# Changing a nanobody against a DUF4406 domain-containing protein

Target, a DUF4406 domain-containing protein from a Clostridiales bacterium: MNADNLIVKLKQIQLGILPAESITEDVDPLIELLELLTIERISVPPAGENSVFIAGDISGHMDVLLRRNLDAENLLKRHGHKVLNPLTIIPEKTGWQPAMRICLQALIKNCSSIALYPDWNKSRDAQVQFLLASQLGYNVIRL

Starting nanobody, numbered sequentially along the chain: EVQLVESGGGLVQAGGSLRLSCVASGITFLSYAMAWYRQPPGNERDWVATITPRATAYADSVKGRFTVSRDNAKNTLYLQMNSLEPEDTATYYCWDKNRKIWGQGTLVTVSS

Predicted structure:
């Protein structure tokens, strides 16, 4: 069930067209779908974790960006770090502002360190992420 | 209980093609980040491909030959494997990165 179909079902229940019981059998799938609709509430590590946030672009040539972040994630994990890879938590069809909000929430809630690529200062997204982290006293790891 | 079940493995000649499927049970929706790994006989599990809603990434050894895709309506992750080589022989696992759940695996054997 995709997010649009769930919205239609919920509106039909609100209007009295469907009974509320029509979705009770699939509570876990409904929770998963609602999390996809709530761009600020997708799966992230539990609160209080000391994960390393990989700074970088969250839009652009996404296949290239994902490969680069997966490589960095593997490197950081080999050195004993827990890693938060922002490109694995952004929902489908998410604009830049909501996507950045999701990433910054994860940075604040789940991370105590930020990892920077050598070219981070050429990325507006990385600059936003780093500015917040630096003002909050995060540890900085150079990739 | 959430389980990932792979299927579609088997014996194929070099140069052939195979499509693997991974179906989640116990839930009806795959997580945002899903991946394929493979474990060649007697070796460690190697990363093959990752898919998110906005991107795909591949190991260099399979890039251009393998394609990962998903069908959210069927709660299914796919791996299309073309131009198979004997070095692709392995047990293939799907991985739900956000839930940290492994599938049971499906064996692919590529004969010369």
């Amino acid at each position: 069930m995709n997010a649009d179909n769930l919205i239609v079902k919920l509106k039909q229940i609100q209007l009295g067209i469907l009974p509320a019981e029509s979705i009770t059998e699939d509570v876990d799938p409904l929770i998963e779908l609602l999390e996809l609709l709530t761009i600020e509430r997708i799966s992230v590590p539990p609160a209080g974790e000391n994960s390393v946030f990989i700074a970088g672009d969250i839009s652009g040539h996404m296949d290239v960006l994902l490969r680069r972040n997966l490589d960095a994630e593997n490197l950081l994990k080999r050195h004993g770090h827990k890693v938060l890879n922002p490109l694995t938590i952004i929902p489908e069809k998410t604009g830049w502002q909501p996507a950045m909000r999701i990433c910054l929430q994860a940075l604040i809630k789940n991370c105590s360190s930020i990892a920077l690529y050598p070219d981070w200062n050429k990325s507006r997204d990385a600059q936003v992420q780093f500015l917040l982290a630096s003002q909050l006293g995060y540890n900085v790891i150079r990739l | 209980e959430v389980q990932l079940v792979e299927s579609g493995g088997g014996l194929v000649q070099a140069g052939g093609s195979l499509r693997l499927s991974c179906v989640a049970s116990g839930i009806t929706f795959l997580s945002y980040a899903m991946a394929w790994y493979r474990q060649p006989p007697g070796n460690e599990r190697d990363w093959v491909a990752t898919i998110t809603p906005r991107a795909t990434a591949y190991a260099d050894s399979v890039k251009g030959r393998f394609t990962v895709s998903r069908d959210n309506a069927k709660n299914t992750l796919y791996l299309q494997m073309n131009s198979l080589e004997p070095e692709d022989t392995a047990t293939y696992y799907c991985w739900d990165k956000n839930r940290k759940i492994w599938g049971q695996g499906t064996l692919v054997t590529v004969s010369s």

All structures and binding outcomes here are computed predictions, and none has been measured.

## 1. p.Lys97Glu and p.Arg99Gln

The binder's CDR3 Lys97 forms a salt bridge with target Glu73, rests on Thr88 and lies near the like-charged Lys77. Binder Arg99 has no lasting contact. What is the expected outcome of p.Lys97Glu with p.Arg99Gln?

Binding probably improves, and this variant becomes the current lead. Glu97 pairs with target Lys77 but now faces a like charge in Glu73. Gln99 makes no lasting contact either, and binder Lys100 comes near Lys77. With one charge pairing traded for another, the contacts do not explain the gain.

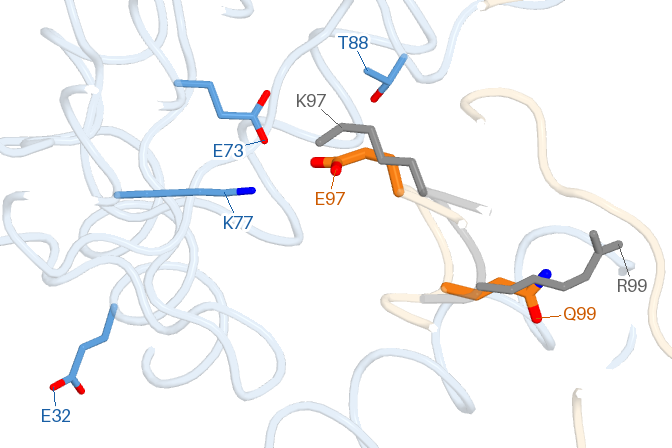
Changes p.Lys97Glu and p.Arg99Gln with target Glu32, Glu73, Lys77 and Thr88; old side chains are gray, new ones orange and target residues blue. Here and below, any dashes link polar atoms that lie close in one sampled model; the description keeps to bonds found in a majority of the models.

## 2. p.Arg54Pro and p.Thr56Ser

In the current lead's CDR2, Arg54 hydrogen-bonds to the backbone of target Ile58 and lies against Met62 and Ile90. Binder Thr56 makes a backbone hydrogen bond to target Asp63. Should you expect p.Arg54Pro with p.Thr56Ser to boost binding?

No, expect a steep decline, with no reliable pose. Proline cannot supply arginine's hydrogen bond and constrains the backbone, which may distort CDR2, though serine could contribute too.

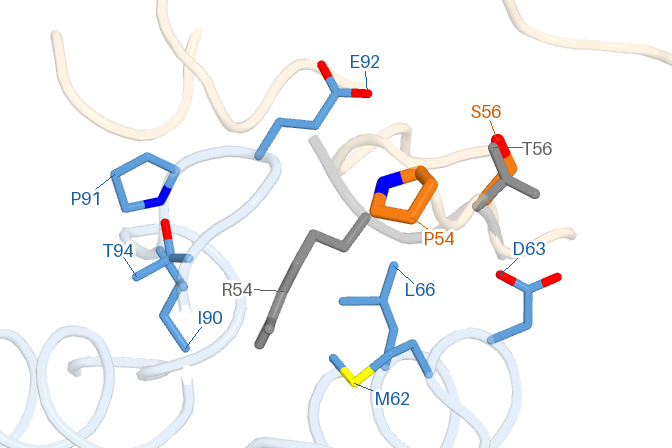
Changes p.Arg54Pro and p.Thr56Ser, overlaid on the earlier pose, near target Met62, Asp63 and Ile90.

## 3. p.Thr52Leu and p.Asn98Ser

The binder's CDR2 Thr52 touches Leu66 on a target helix, while its CDR3 Asn98 hydrogen-bonds to target Thr88, backbone included. If you ordered p.Thr52Leu with p.Asn98Ser, should it bind better or worse than the current lead?

Much worse, by prediction, and its placement is uncertain. Leucine may be too long for this spot, and serine too short to keep asparagine's hydrogen bonds.

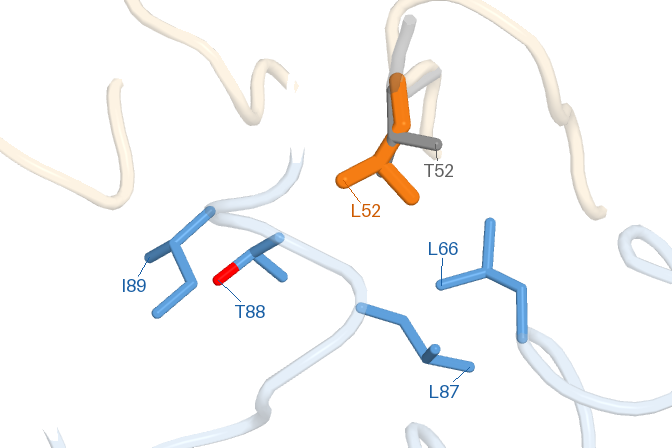
Change p.Thr52Leu, overlaid on the earlier pose, beside target Leu66, Leu87 and Thr88.

## 4. p.Thr52Ser and p.Ala57Gly

Binder Thr52 and Ala57 both meet target Leu66, and Ala57 also touches Arg67. How do p.Thr52Ser and p.Ala57Gly affect the predicted favourability of binding?

It falls sharply, and no convincing complex emerges. Each change removes a methyl group, plausibly leaving Leu66 poorly covered, and glycine may also loosen CDR2.

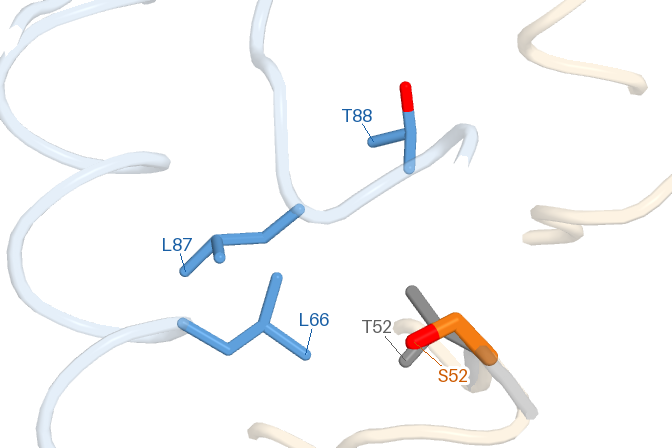
Change p.Thr52Ser, overlaid on the earlier pose, with target Leu66, Leu87 and Thr88.

## 5. p.Thr52Leu and p.Asn98Trp

Binder Thr52 sits against target Leu66, and binder Asn98 hydrogen-bonds to target Thr88. What outcome is expected from p.Thr52Leu with p.Asn98Trp?

Binding is probably greatly diminished, with no dependable pose. Leucine has now fared badly alongside both a small and a bulky residue at 98. That casts suspicion on it, but both variants also lose Asn98, so the cause remains open.

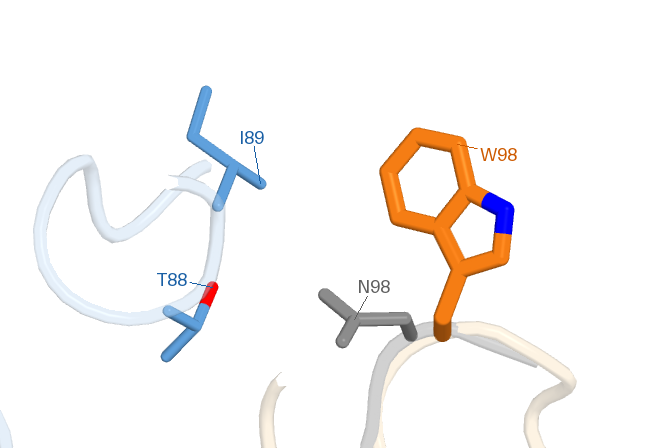
Change p.Asn98Trp, overlaid on the earlier pose, next to target Thr88 and Ile89.

## 6. p.Tyr32Ser and p.Thr56Ser

The binder's CDR1 Tyr32 lies against Ile89 and Pro91 in a target loop, and its Thr56 has a backbone hydrogen bond to target Asp63. Is a boost likely from p.Tyr32Ser with p.Thr56Ser?

No, a large drop is predicted, and the binder cannot be placed with confidence. Serine at 32 probably leaves the nonpolar loop residues uncovered. Ser56 also appeared in trial 2, however, and may share responsibility.

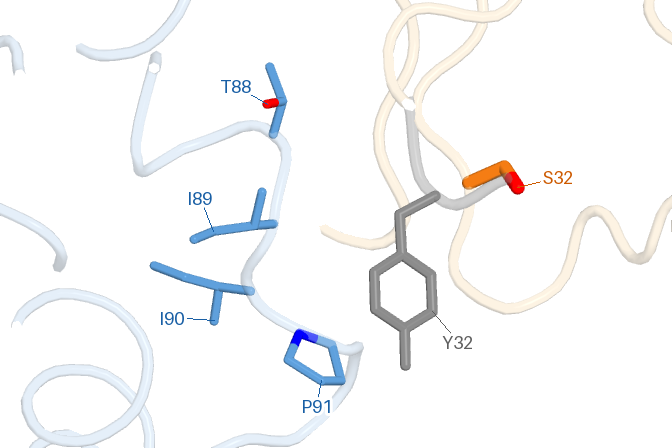
Change p.Tyr32Ser beside target Thr88, Ile89, Ile90 and Pro91.

## 7. p.Tyr32Arg and p.Pro53Ile

Binder Tyr32 covers target Ile89 and Pro91, while CDR2 Pro53 meets target Pro91 and Glu92. Would p.Tyr32Arg with p.Pro53Ile be expected to bind better or worse than the current lead?

Far worse, with no trustworthy predicted pose. Arginine brings charge to a nonpolar patch, and replacing proline may relax a turn that holds CDR2 against the same loop.

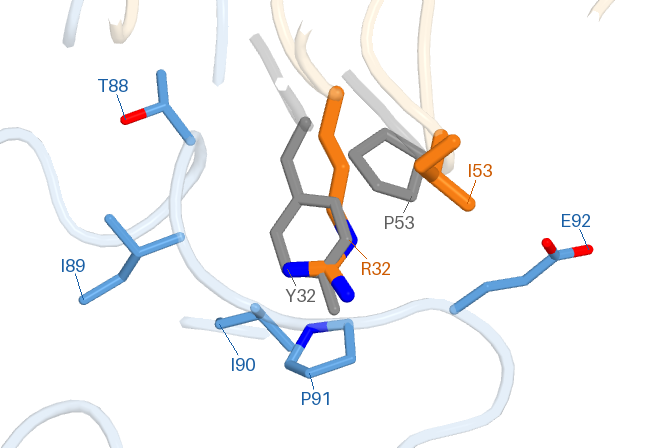
Changes p.Tyr32Arg and p.Pro53Ile with target Ile89, Pro91 and Glu92.

## 8. p.Thr52Val and p.Glu97Lys

Binder Thr52 touches target Leu66, and binder Glu97 pairs with target Lys77 while lying near Glu73. What happens to the computed favourability of binding with p.Thr52Val and p.Glu97Lys?

It rises greatly, and the current lead now carries Val52, Gln99 and the original Lys97. Val52 contacts target Leu66, Leu87 and Thr88. Lys97 regains its salt bridge with Glu73 and its contact with Thr88, although it is again near Lys77. Binder Lys100 no longer sits close to that like charge.

Valine keeps threonine's branched shape but replaces the hydroxyl with a methyl, which should suit leucine neighbours. Still, this trial cannot divide the credit between the changes.

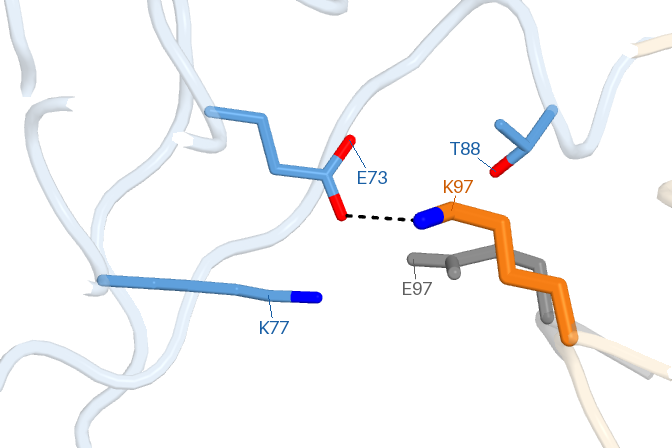
Change p.Glu97Lys among target Glu73, Lys77 and Thr88.

## 9. p.Tyr32Phe and p.Thr56Leu

Binder Tyr32 rests on target Ile89 and Pro91, and binder Thr56 makes its backbone hydrogen bond to target Asp63. What should you expect of p.Tyr32Phe with p.Thr56Leu?

Binding is probably about unchanged, so neither change is kept. Phe32 touches the same residues, suggesting that tyrosine's hydroxyl is dispensable. Leu56 preserves the bond to Asp63, as makes sense for an interaction through the backbone.

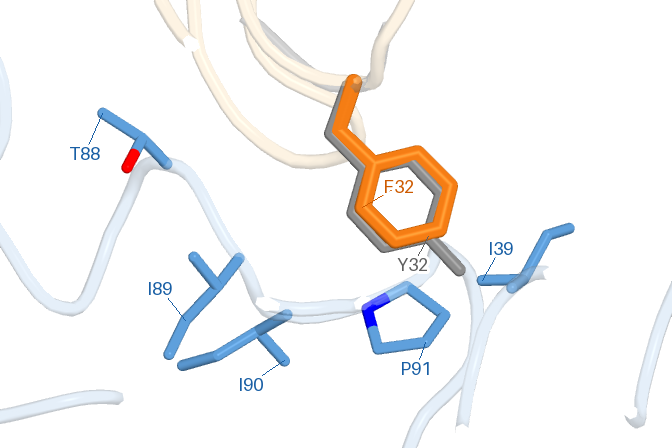
Change p.Tyr32Phe, with the old binder overlaid on the new pose, near target Ile39, Ile89 and Pro91.

## 10. p.Tyr32Asp and p.Thr50Ser

Binder Tyr32 contacts target Ile89 and Pro91, and CDR2 Thr50 touches Leu70 on the target helix. Should p.Tyr32Asp with p.Thr50Ser strengthen binding?

No, expect a severe decline and no well-defined pose. Burying aspartate against nonpolar residues is likely to be costly, and serine offers Leu70 less surface than threonine does.

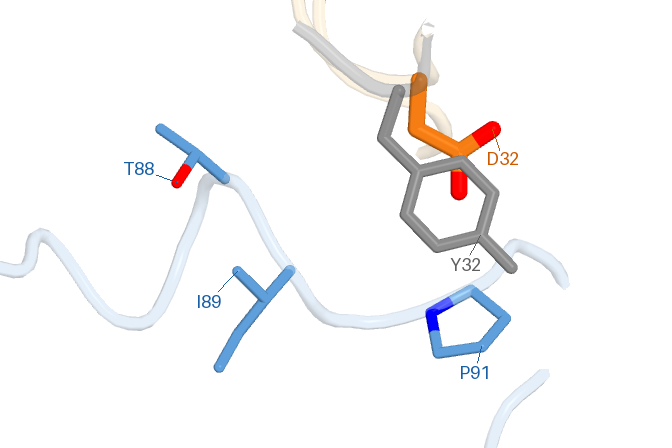
Change p.Tyr32Asp, overlaid on the earlier pose, with target Thr88, Ile89 and Pro91.

## 11. p.Tyr32Leu and p.Ala55Val

Binder Tyr32 meets target Ile89 and Pro91, while CDR2 Ala55 nestles against target Met62 and Leu66. Would an order for p.Tyr32Leu with p.Ala55Val bring a better or worse binder than the current lead?

A far worse one is predicted, with its position unresolved. Both new side chains are nonpolar, so shape is the likelier problem. Valine may crowd the helix, or leucine may fit the loop less well than a flat ring.

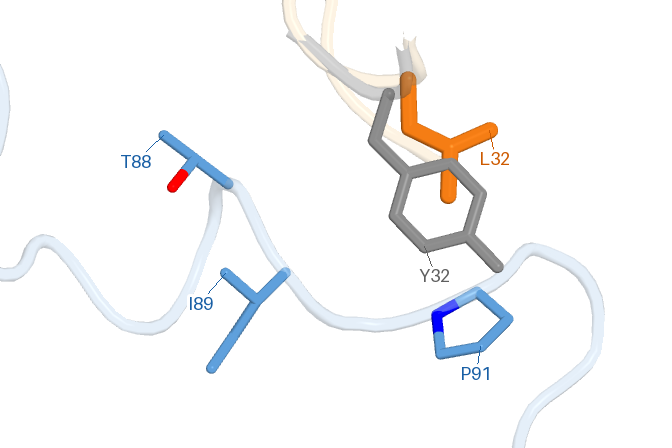
Change p.Tyr32Leu, overlaid on the earlier pose, beside target Thr88, Ile89 and Pro91.

## 12. p.Thr50Phe and p.Ala55Ile

Binder Thr50 touches target Leu70, and binder Ala55 touches target Met62 and Leu66. How does the predicted favourability of binding respond to p.Thr50Phe with p.Ala55Ile?

It goes down heavily, leaving no credible pose. Both changes add bulk where small residues already reach the helix, so they may push the surfaces apart.

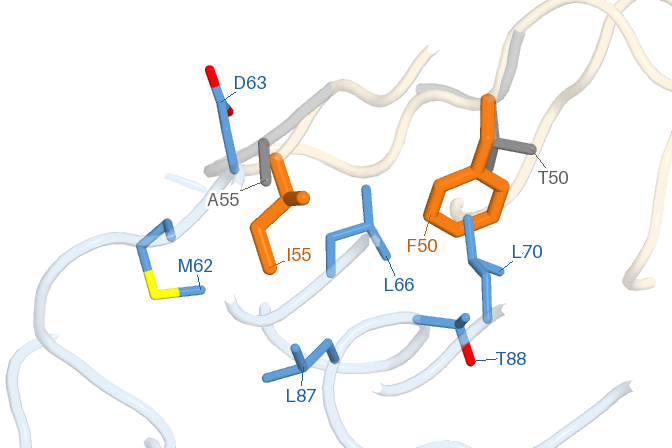
Changes p.Thr50Phe and p.Ala55Ile, overlaid on the earlier pose, against target Met62, Leu66 and Leu70.

## 13. p.Thr50Ile and p.Val52Ser

Binder Thr50 meets target Leu70, and binder Val52 contacts target Leu66, Leu87 and Thr88. What is the likely result of p.Thr50Ile with p.Val52Ser?

Binding probably weakens greatly, and the modelled complex is unreliable. Serine gives up valine's nonpolar surface, and isoleucine may overfill position 50. With Ser52 and Leu52 appearing only in poor variants, position 52 seems to prefer the shape that valine and threonine share.

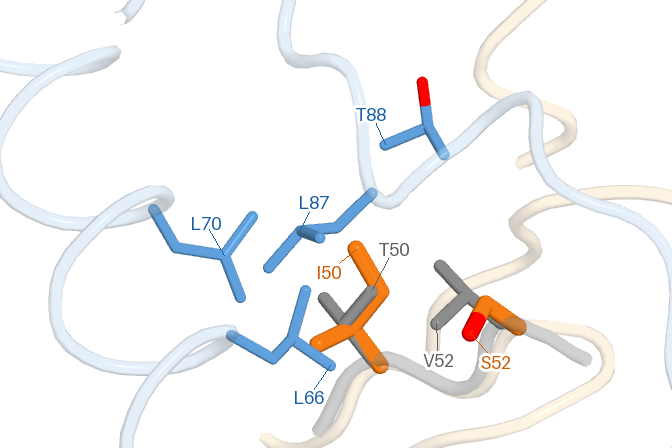
Changes p.Val52Ser and p.Thr50Ile, overlaid on the earlier pose, with target Leu66, Leu70, Leu87 and Thr88.

## 14. p.Tyr32Lys and p.Pro53Ser

Binder Tyr32 and Pro53 both touch target Pro91, with Tyr32 also reaching Ile89 and Pro53 reaching Glu92. Can you expect a boost from p.Tyr32Lys with p.Pro53Ser?

No, the prediction is a major loss, without a settled pose. As in trial 7, a charge at 32 accompanies the removal of a rigid proline, and either could spoil the fit to the loop.

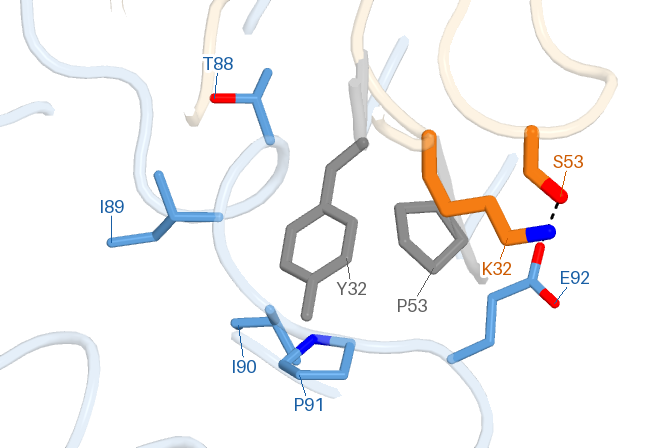
Changes p.Tyr32Lys and p.Pro53Ser near target Ile89, Pro91 and Glu92.

## 15. p.Pro53His and p.Ala55Lys

Binder Pro53 lies against target Pro91 and Glu92, and binder Ala55 against target Met62 and Leu66. Is p.Pro53His with p.Ala55Lys predicted to bind better or worse than the current lead?

Much worse, and no clear binding arrangement is found. Histidine may alter the CDR2 turn, while lysine puts a long, charged chain in a space that seems to suit a methyl group.

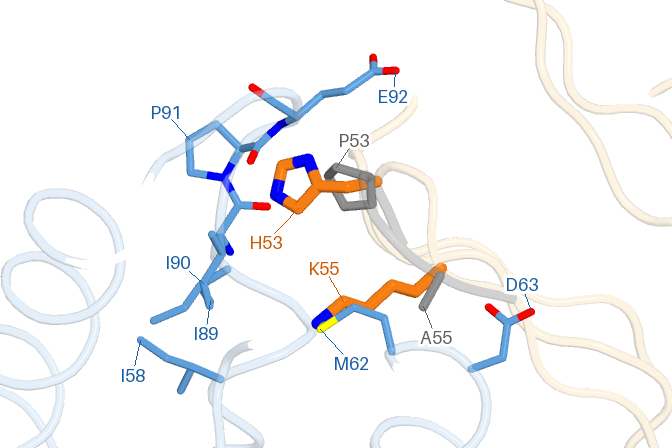
Changes p.Ala55Lys and p.Pro53His, overlaid on the earlier pose, with target Met62, Asp63, Pro91 and Glu92.

## 16. p.Thr50Phe and p.Arg54Tyr

Binder Thr50 contacts target Leu70. Binder Arg54 hydrogen-bonds to the target's Ile58 backbone and lies along Met62 and Ile90. How is computed binding favourability affected by p.Thr50Phe with p.Arg54Tyr?

It drops steeply, and the pose is in doubt. Phenylalanine may again crowd Leu70, and a stiff tyrosine ring is unlikely to reproduce arginine's flexible reach.

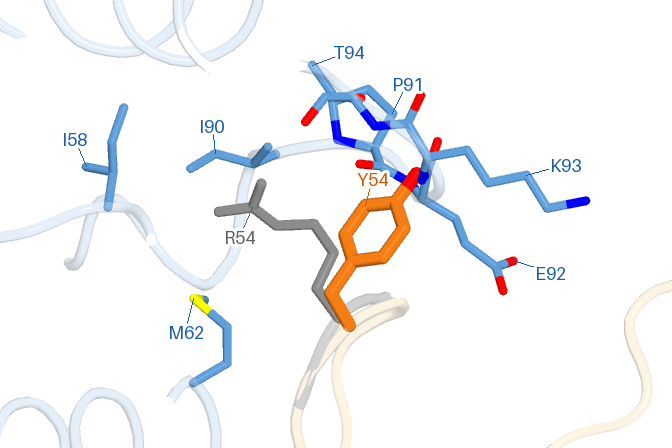
Change p.Arg54Tyr, overlaid on the earlier pose, among target Ile58, Met62 and Ile90.

## 17. p.Tyr32Met and p.Lys100Glu

Binder Tyr32 rests on target Ile89 and Pro91, whereas CDR3 Lys100 has no lasting target contact. What is the expected outcome of p.Tyr32Met with p.Lys100Glu?

Binding probably improves, and both changes join the current lead. The pose shifts, and Met32 keeps Ile89 and Pro91 while also reaching target Ile42. Its flexible, unbranched chain may adapt to this patch in a way that leucine's cannot. Glu100 makes no lasting contact, but it could help through overall charge, so methionine cannot take sole credit.

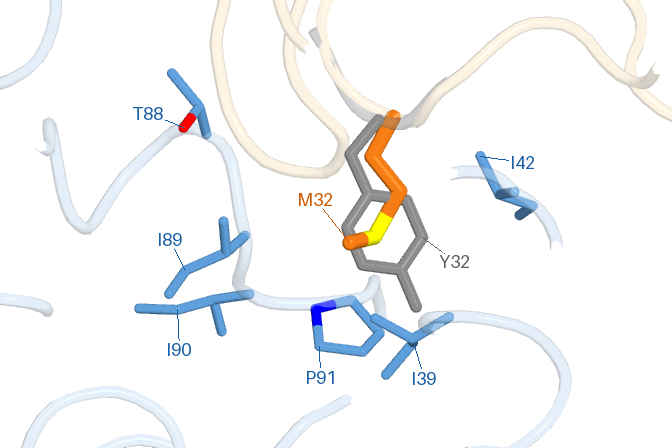
Change p.Tyr32Met, with the old binder overlaid on the new pose, beside target Ile42, Ile89 and Pro91.

## 18. p.Phe29Tyr and p.Arg54Glu

The binder's CDR1 Phe29 only grazes target Arg41. Binder Arg54 hydrogen-bonds to the target's Ile58 backbone and touches Met62 and Ile90. Should you expect stronger binding from p.Phe29Tyr with p.Arg54Glu?

No, expect a large decline, with no secure pose. Glutamate is shorter than arginine and cannot donate a hydrogen bond to a backbone carbonyl. That seems the likelier cause, though Tyr29 is not tested alone.

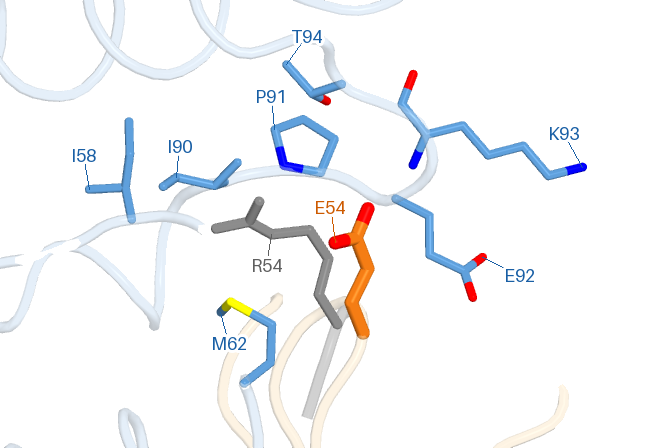
Change p.Arg54Glu, overlaid on the earlier pose, near target Ile58, Met62, Ile90 and Glu92.

## What this target wants from a binder

The best design comes from trial 17 and carries p.Tyr32Met, p.Thr52Val, p.Arg99Gln and p.Lys100Glu. It has a confidently modelled interface and is predicted to bind far better than the starting nanobody.

Final sequence: EVQLVESGGGLVQAGGSLRLSCVASGITFLSMAMAWYRQPPGNERDWVATIVPRATAYADSVKGRFTVSRDNAKNTLYLQMNSLEPEDTATYYCWDKNQEIWGQGTLVTVSS

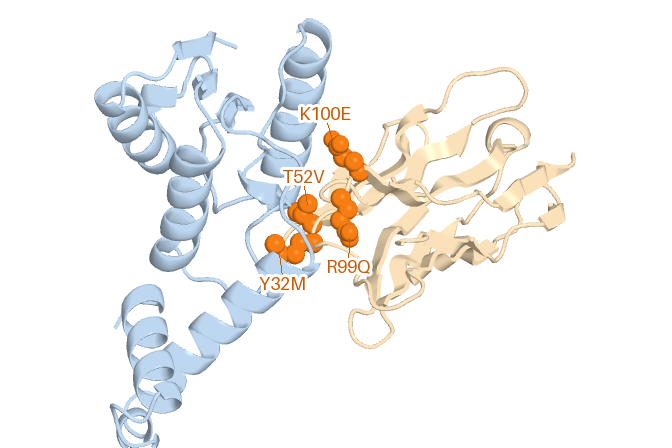
The whole final complex, with the target pale blue, the binder pale orange and side chains that differ from the start as orange spheres.

Against the target helix bearing Met62, Leu66 and Leu70, the predictions favor compact binder side chains: Thr50, Val52, Ala55 and Ala57. Framework Trp47 adds contact with target Arg67 and Leu70. Against the loop from Ile89 to Glu92, they favor a rigid Pro53 and methionine at 32, where an aromatic ring is also accommodated.

The favored designs also keep their polar anchors. Binder Arg54 and Asn98 hydrogen-bond to the backbones of target Ile58 and Thr88, respectively, and binder Asp60 and Lys97 form salt bridges with target Arg67 and Glu73. Binder positions 56 and 58 make backbone hydrogen bonds to target Asp63 and Arg67, with leucine tolerated at 56. Binder Gln99 ends up touching target Ser43.

The predictions disfavor charged or very small residues at binder position 32, serine or leucine at 52, added bulk at 50 or 55, and replacing Pro53, Arg54 or Asn98. Because every trial pairs its changes, each preference is an inference from combinations.